# Nanobody variants against a PilZ domain-containing protein

The target is a PilZ domain-containing protein from Pseudomonadaceae.

Target sequence: MNERRKLERHHVSSSLEVYDLDSGELLGRVVDLHTEGLMLLSERPIELNRAWALQVNLPMTLNGVSEFMLDAESRWHRESMAGGQYWTGLQFTHLPDESRRCIERMVSSR

Starting nanobody, numbered sequentially along the chain: EVQLVESGGGLVQPGGSLRLSCAASGFTFSDSPMHWVRQAPGKGLEWIGRISDGGSTAYAPSLKSLVTISRDNSKNTLYLQMNSLRAEDTATYYCVRLGSWSEPDAPDHWGQGTTVTVSS

Every structure and outcome here comes from computing and comparing predicted complexes, not from measurement.

1. G99Y and P104K, both in the nanobody's CDR3, weaken the modelled interaction. In the starting design, G99 grazes target D32 and M39, while P104 rests on target W76. The mutant cannot be placed reliably, so crowding by the tyrosine and loss of the proline's rigidity are only possible explanations.

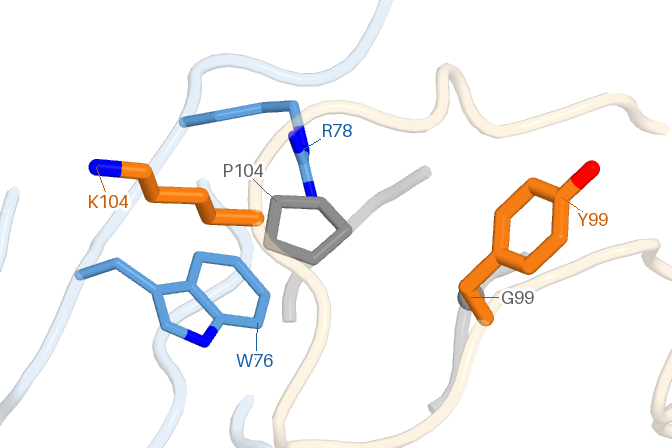
P104K and G99Y with target W76 and R78, showing old side chains in gray, new ones in orange and target residues in blue. Each close-up shows one of several predicted models, with close polar atoms joined by dashes; the text counts only contacts that most of the models share.

2. With T57S, L98V and E103V, the modelled interaction is weaker than at the start. Binder T57 had hydrogen-bonded to target S108, L98 lay against target M39 and W87, and E103 brushed target W76. Valine may be too short to replace L98, but no dependable structure emerges to show this.

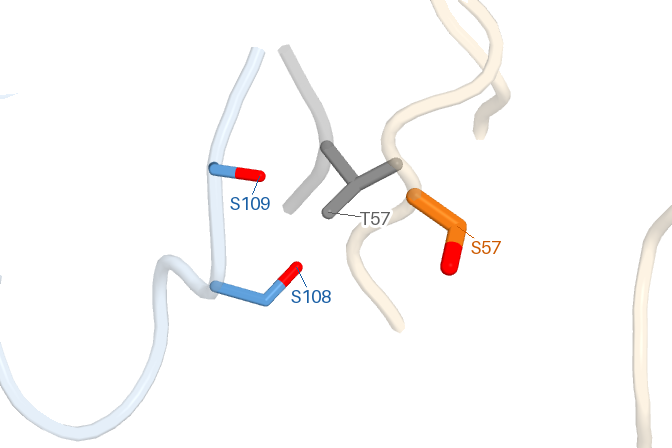
T57S beside target S108 and S109.

3. P33Y and D108E make the modelled interaction much stronger, and both are carried forward. In CDR1, Y33 leans on and hydrogen-bonds to target H34, where proline had no lasting contact. In CDR3, E108 keeps the aspartate's contacts with target S80, M81 and W87 and adds a hydrogen bond to S80, plausibly through its longer reach. Either change could account for the gain.

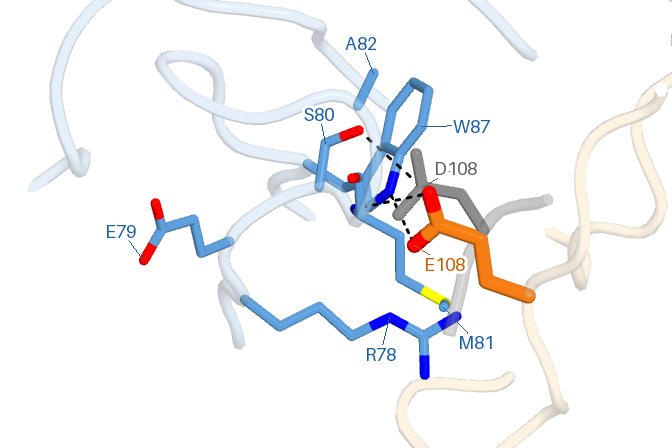
D108E with target R78 through A82 and W87.

4. The modelled interaction becomes far weaker when L98D and E108H are added to the best design so far. The new arrangement is uncertain, but L98D would put a charge against the hydrophobic target residues M39 and W87. Histidine may also fail to reproduce E108's hydrogen bonds to target S80, M81 and W87.

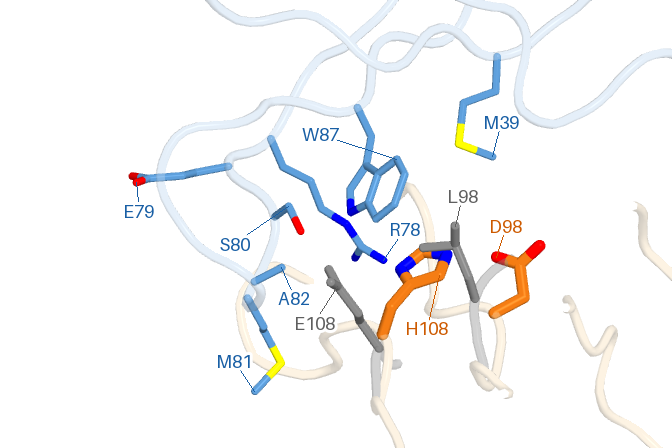
E108H and L98D, laid onto the earlier design's pose, with target M39, S80, M81 and W87.

5. S100Y with D105S gives a weaker modelled interaction. Before and after, binder position 100 only skims target D32, H34, M39 and W76, as 105 does target R78. Elsewhere, binder Y33 loses its hydrogen bond to target H34, R50 no longer rests against that histidine, and S62 loses its bond to target S14. The bulky tyrosine may be nudging its neighbours.

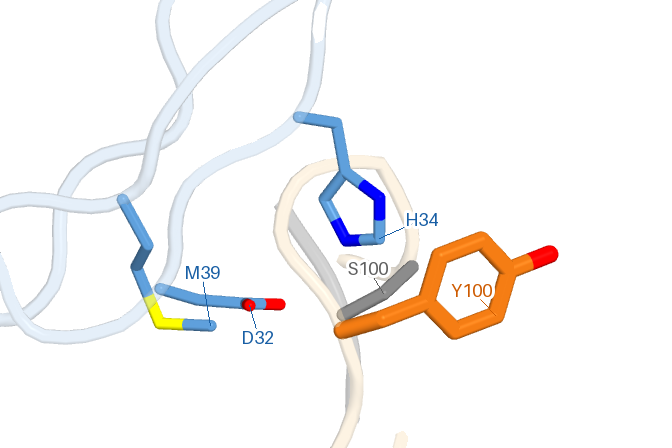
S100Y near target D32, H34 and M39.

6. Combining S56F and S102L weakens the modelled interaction. In CDR2, F56 trades serine's hydrogen bond to the backbone of target S108 for contact with target S109 and R110. L102 loses serine's faint contact with target W76. Larger hydrophobic groups seem a poor exchange at one or both sites.

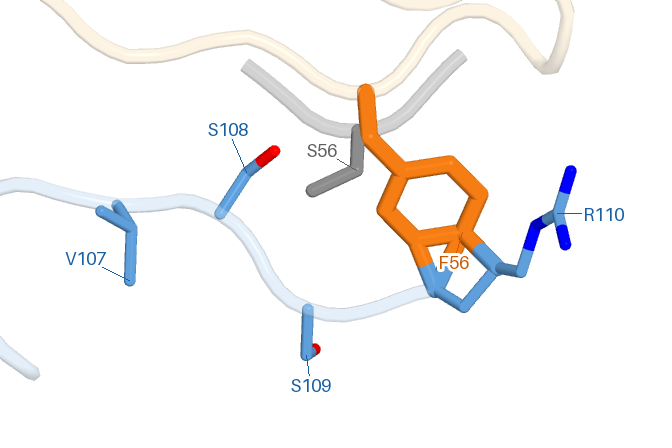
S56F alongside target V107 through R110.

7. S56T and D105Y leave the modelled interaction about the same, and neither is kept. T56 stays near target S108 without serine's hydrogen bond, suggesting that the bond is dispensable. Y105 has the same glancing contact with target R78 as the aspartate did.

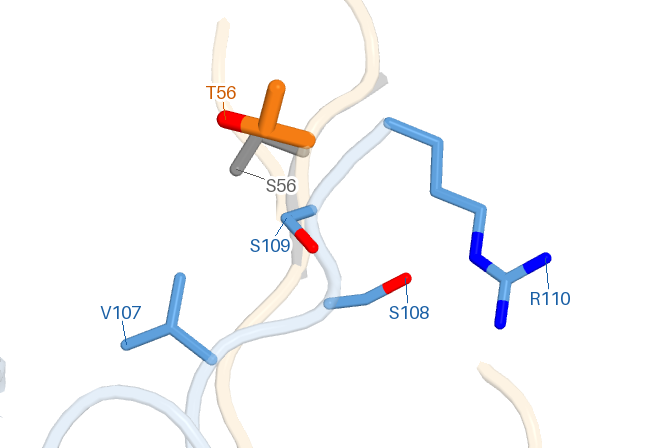
S56T with target V107, S108, S109 and R110.

8. After L98I and G99F, the modelled interaction is much weaker. I98 still lies against target M39 and W87, and F99, like glycine, hardly meets M39. However, binder Y33 loses its hydrogen bond to target H34, and R50 stops resting on that residue. A branch nearer the backbone at 98 or a ring at 99 may distort the base of CDR3.

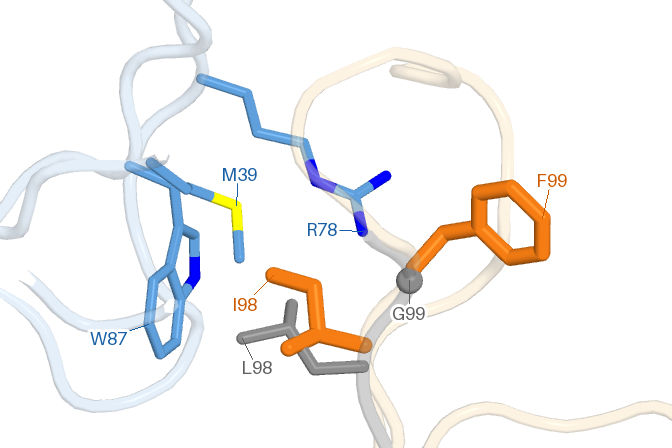
L98I and G99F with target M39, R78 and W87.

9. R50L, S56A and W101H sharply weaken the modelled interaction, leaving no reliable placement. Leucine cannot supply R50's salt bridge to target D32 or its hydrogen bonds to L33 and H34, and alanine lacks the hydroxyl that bonded to target S108. Histidine probably covers less of W101's site, which is lined by target H34, E36 through M39, L90 and Q91.

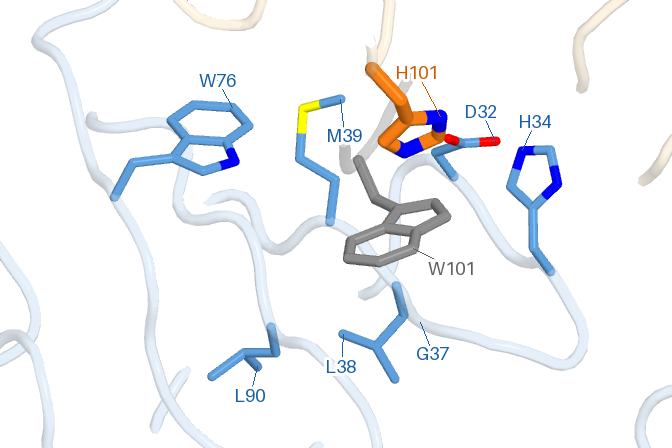
W101H, laid onto the earlier design's pose, among target D32, H34, M39, W76 and L90.

10. The mutant carrying G99I and S100W has a far weaker modelled interaction. The original small residues made only light contact, both with target M39 and S100 also with target D32, H34 and W76. No trustworthy structure results, but this stretch of CDR3 may have little room for bulk or may need glycine's flexibility.

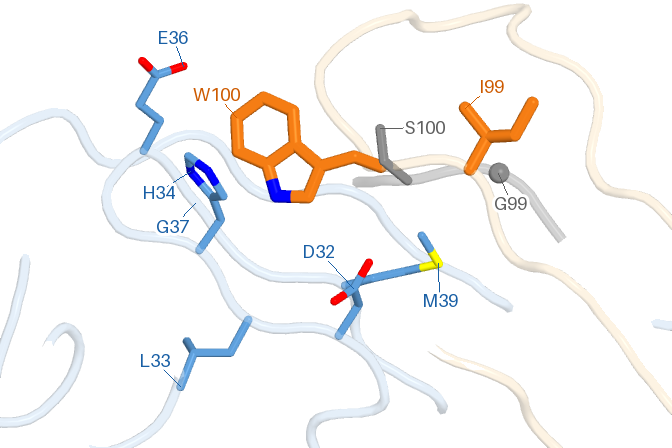
S100W and G99I near target D32, H34 and M39.

11. G54P and S102D make little difference to the modelled interaction and are not retained. P54 loses glycine's backbone hydrogen bond to target R110, while D102 remains at the edge of target W76. New hydrogen bonds, from binder L45 to target R29 and from binder S100 to target H34, may compensate.

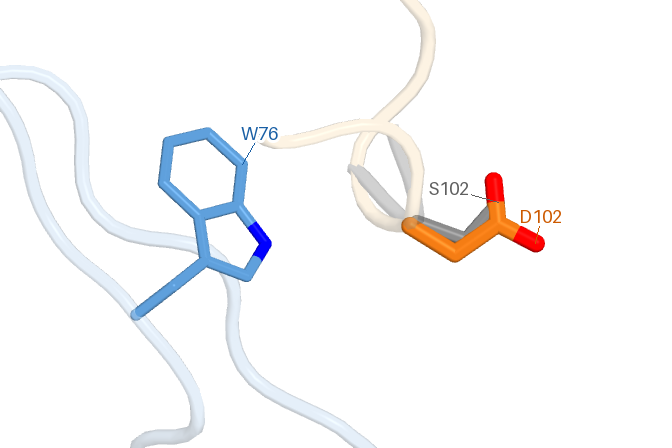
S102D next to target W76.

12. With Y33S, G54E and Y59W, the modelled interaction holds roughly steady, so the best design so far stands. W59 preserves the hydrogen bond to target M106, which runs between backbones and needs no particular side chain. S33 gives up target H34, and E54 gives up target R110. Neither lost contact appears essential in this combination.

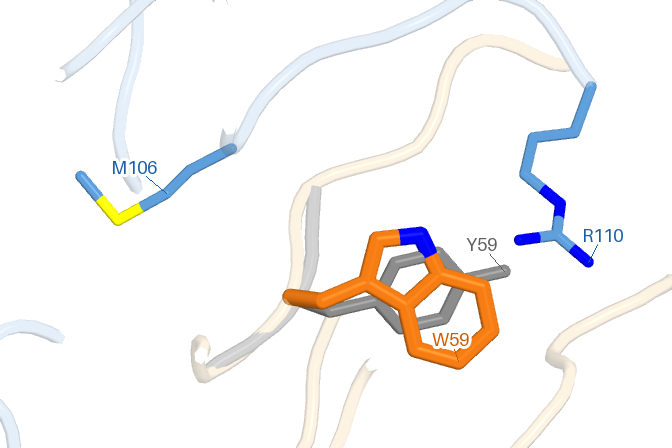
Y59W with target M106 and R110.

13. G54K, W101F and S102N yield a modelled interaction of similar strength and are set aside. F101 keeps tryptophan's backbone hydrogen bonds to target D32 and W76 and most of its surroundings, apart from target L90. A smaller hydrophobic ring therefore seems adequate. K54 loses the bond to target R110, and N102, like serine, just reaches target W76.

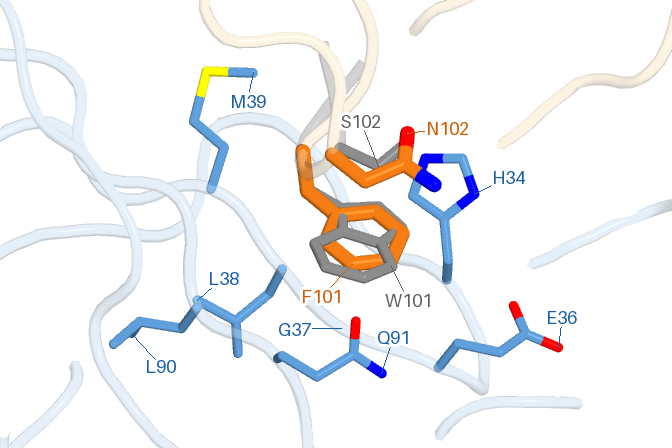
W101F and S102N with target H34, E36 through M39, L90 and Q91.

14. The modelled interaction gets weaker with Y33W and P107N. W33 leaves target H34 and merely brushes D32, while N107 loses proline's slight contact with target R78. Binder R50 also loses its hold on target H34, and P104 its backbone bond to target R78. These indirect losses may outweigh the contacts gained elsewhere.

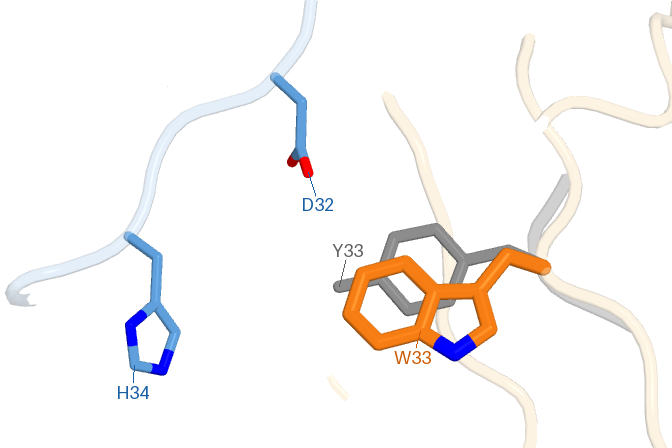
Y33W beside target D32 and H34.

15. A58L and P107Q strengthen the modelled interaction, and this mutant becomes the best design so far. In CDR2, alanine touched target V107, whereas leucine reaches target D32, L33 and M106. Binder S62 also gains a backbone bond to target S14, although H35 and W47 lose theirs to target V31. Q107 has no lasting contact, where proline grazed target R78, so better filling by leucine is a plausible but unisolated cause.

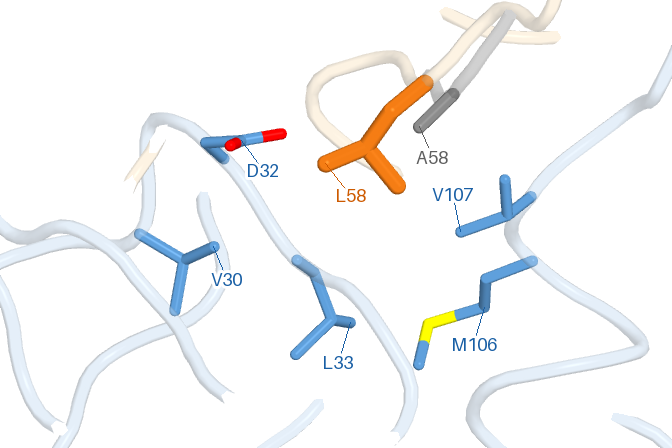
A58L among target V30, D32, L33, M106 and V107.

16. S100V and A106Y produce a weaker modelled interaction. V100 makes the same light contacts as serine with target D32, M39 and W76. Y106 lies against target R78, but the backbone hydrogen bonds from binder positions 104 and 106 to that arginine disappear. The ring may be a poor substitute for those bonds.

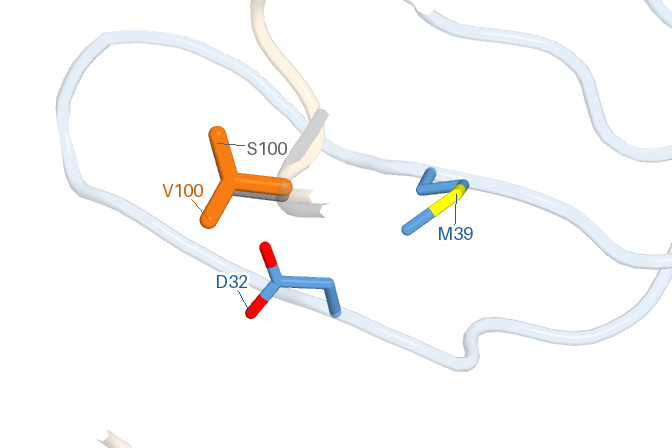
S100V near target D32 and M39.

17. Pairing S100V with P104L weakens the modelled interaction greatly. V100 again changes little locally. L104 still meets target W76 but loses the backbone bond to R78, and binder W110 shifts from target W87 to M81. Proline may hold the loop in a suitable shape, though valine's share of the cost is unknown.

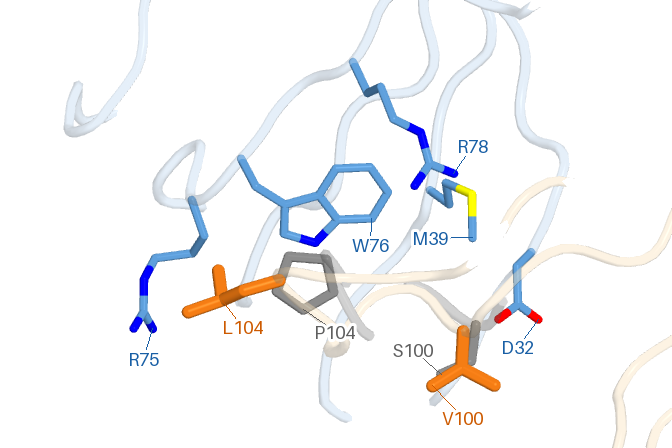
P104L and S100V with target D32, M39, W76 and R78.

18. With S102N, E103D and Q107P, the modelled interaction gets stronger, and all three are carried forward. N102 now grazes target W76, D103 drops glutamate's faint contacts with target W76 and R78, and position 107 still makes no steady contact. Binder A60 settles against target S14. These small shifts do not explain the gain, though the restored proline may stiffen CDR3.

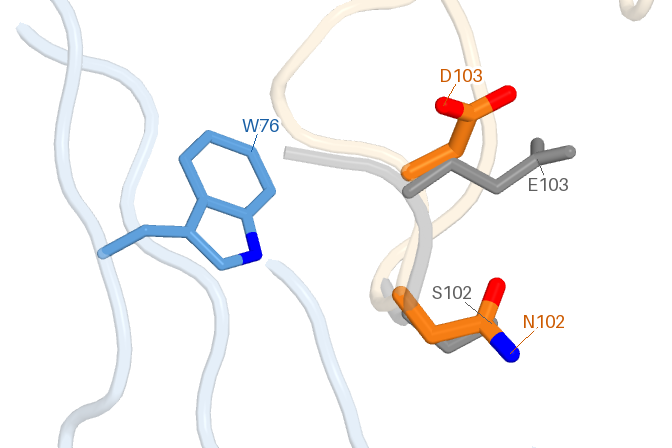
E103D and S102N beside target W76.

19. D103E and D105Y leave the modelled interaction essentially unchanged and are not kept. E103 regains a light touch on target W76, while Y105, like aspartate, only skirts target R78. Since reversing E103D has little effect in this pairing, that change was probably not the main source of the previous gain.

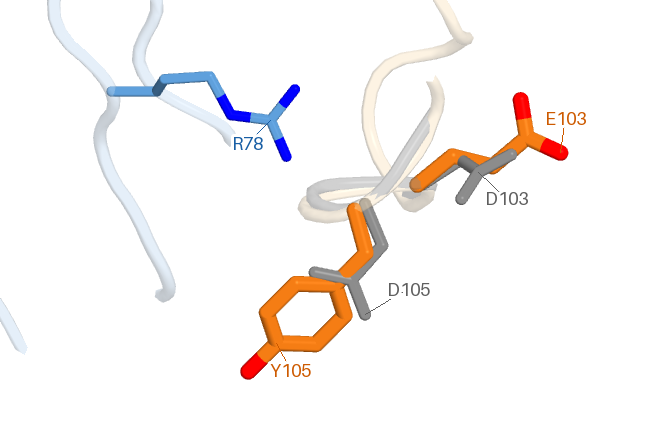
D105Y and D103E with target R78.

The best design overall is mutant 18, which differs from the start by P33Y, A58L, S102N, E103D and D108E. Its interface is confidently predicted, and its modelled interaction is much stronger than the starting design's.

Final sequence: EVQLVESGGGLVQPGGSLRLSCAASGFTFSDSYMHWVRQAPGKGLEWIGRISDGGSTLYAPSLKSLVTISRDNSKNTLYLQMNSLRAEDTATYYCVRLGSWNDPDAPEHWGQGTTVTVSS

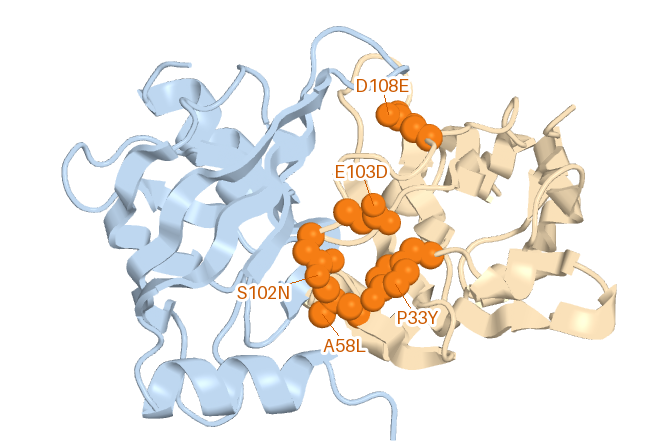
The whole final complex, with the target in pale blue, the binder in pale orange and side chains that differ from the start as orange spheres.

Because every mutant combines changes, the preferences of individual positions are inferences. The predictions favor a hydrophobic aromatic ring, tryptophan or phenylalanine, at binder position 101, against target H34, E36 through M39 and Q91. They favor leucine at 98 against target M39 and W87, and leucine at 58 against target L33, M106 and V107. The binder's framework extends this surface, with W47 on target V30 and V31 and P61 beside target L16 and P59.

The favored polar contacts come from arginine at binder position 50, paired with target D32, and glutamate at 108, bonded to target S80, M81 and W87. Proline at 104 and alanine at 106 go with backbone bonds to target R78. Tyrosine at 33 suits target H34 but appears replaceable, and binder positions 54 and 105 seem tolerant.

The predictions argue against enlarging binder G99 or S100, replacing L98 or P104, or giving up the charged side chains at 50 and 108. Added bulk appears useful only where it fills available space without disturbing CDR3 or the hydrogen bonds around it.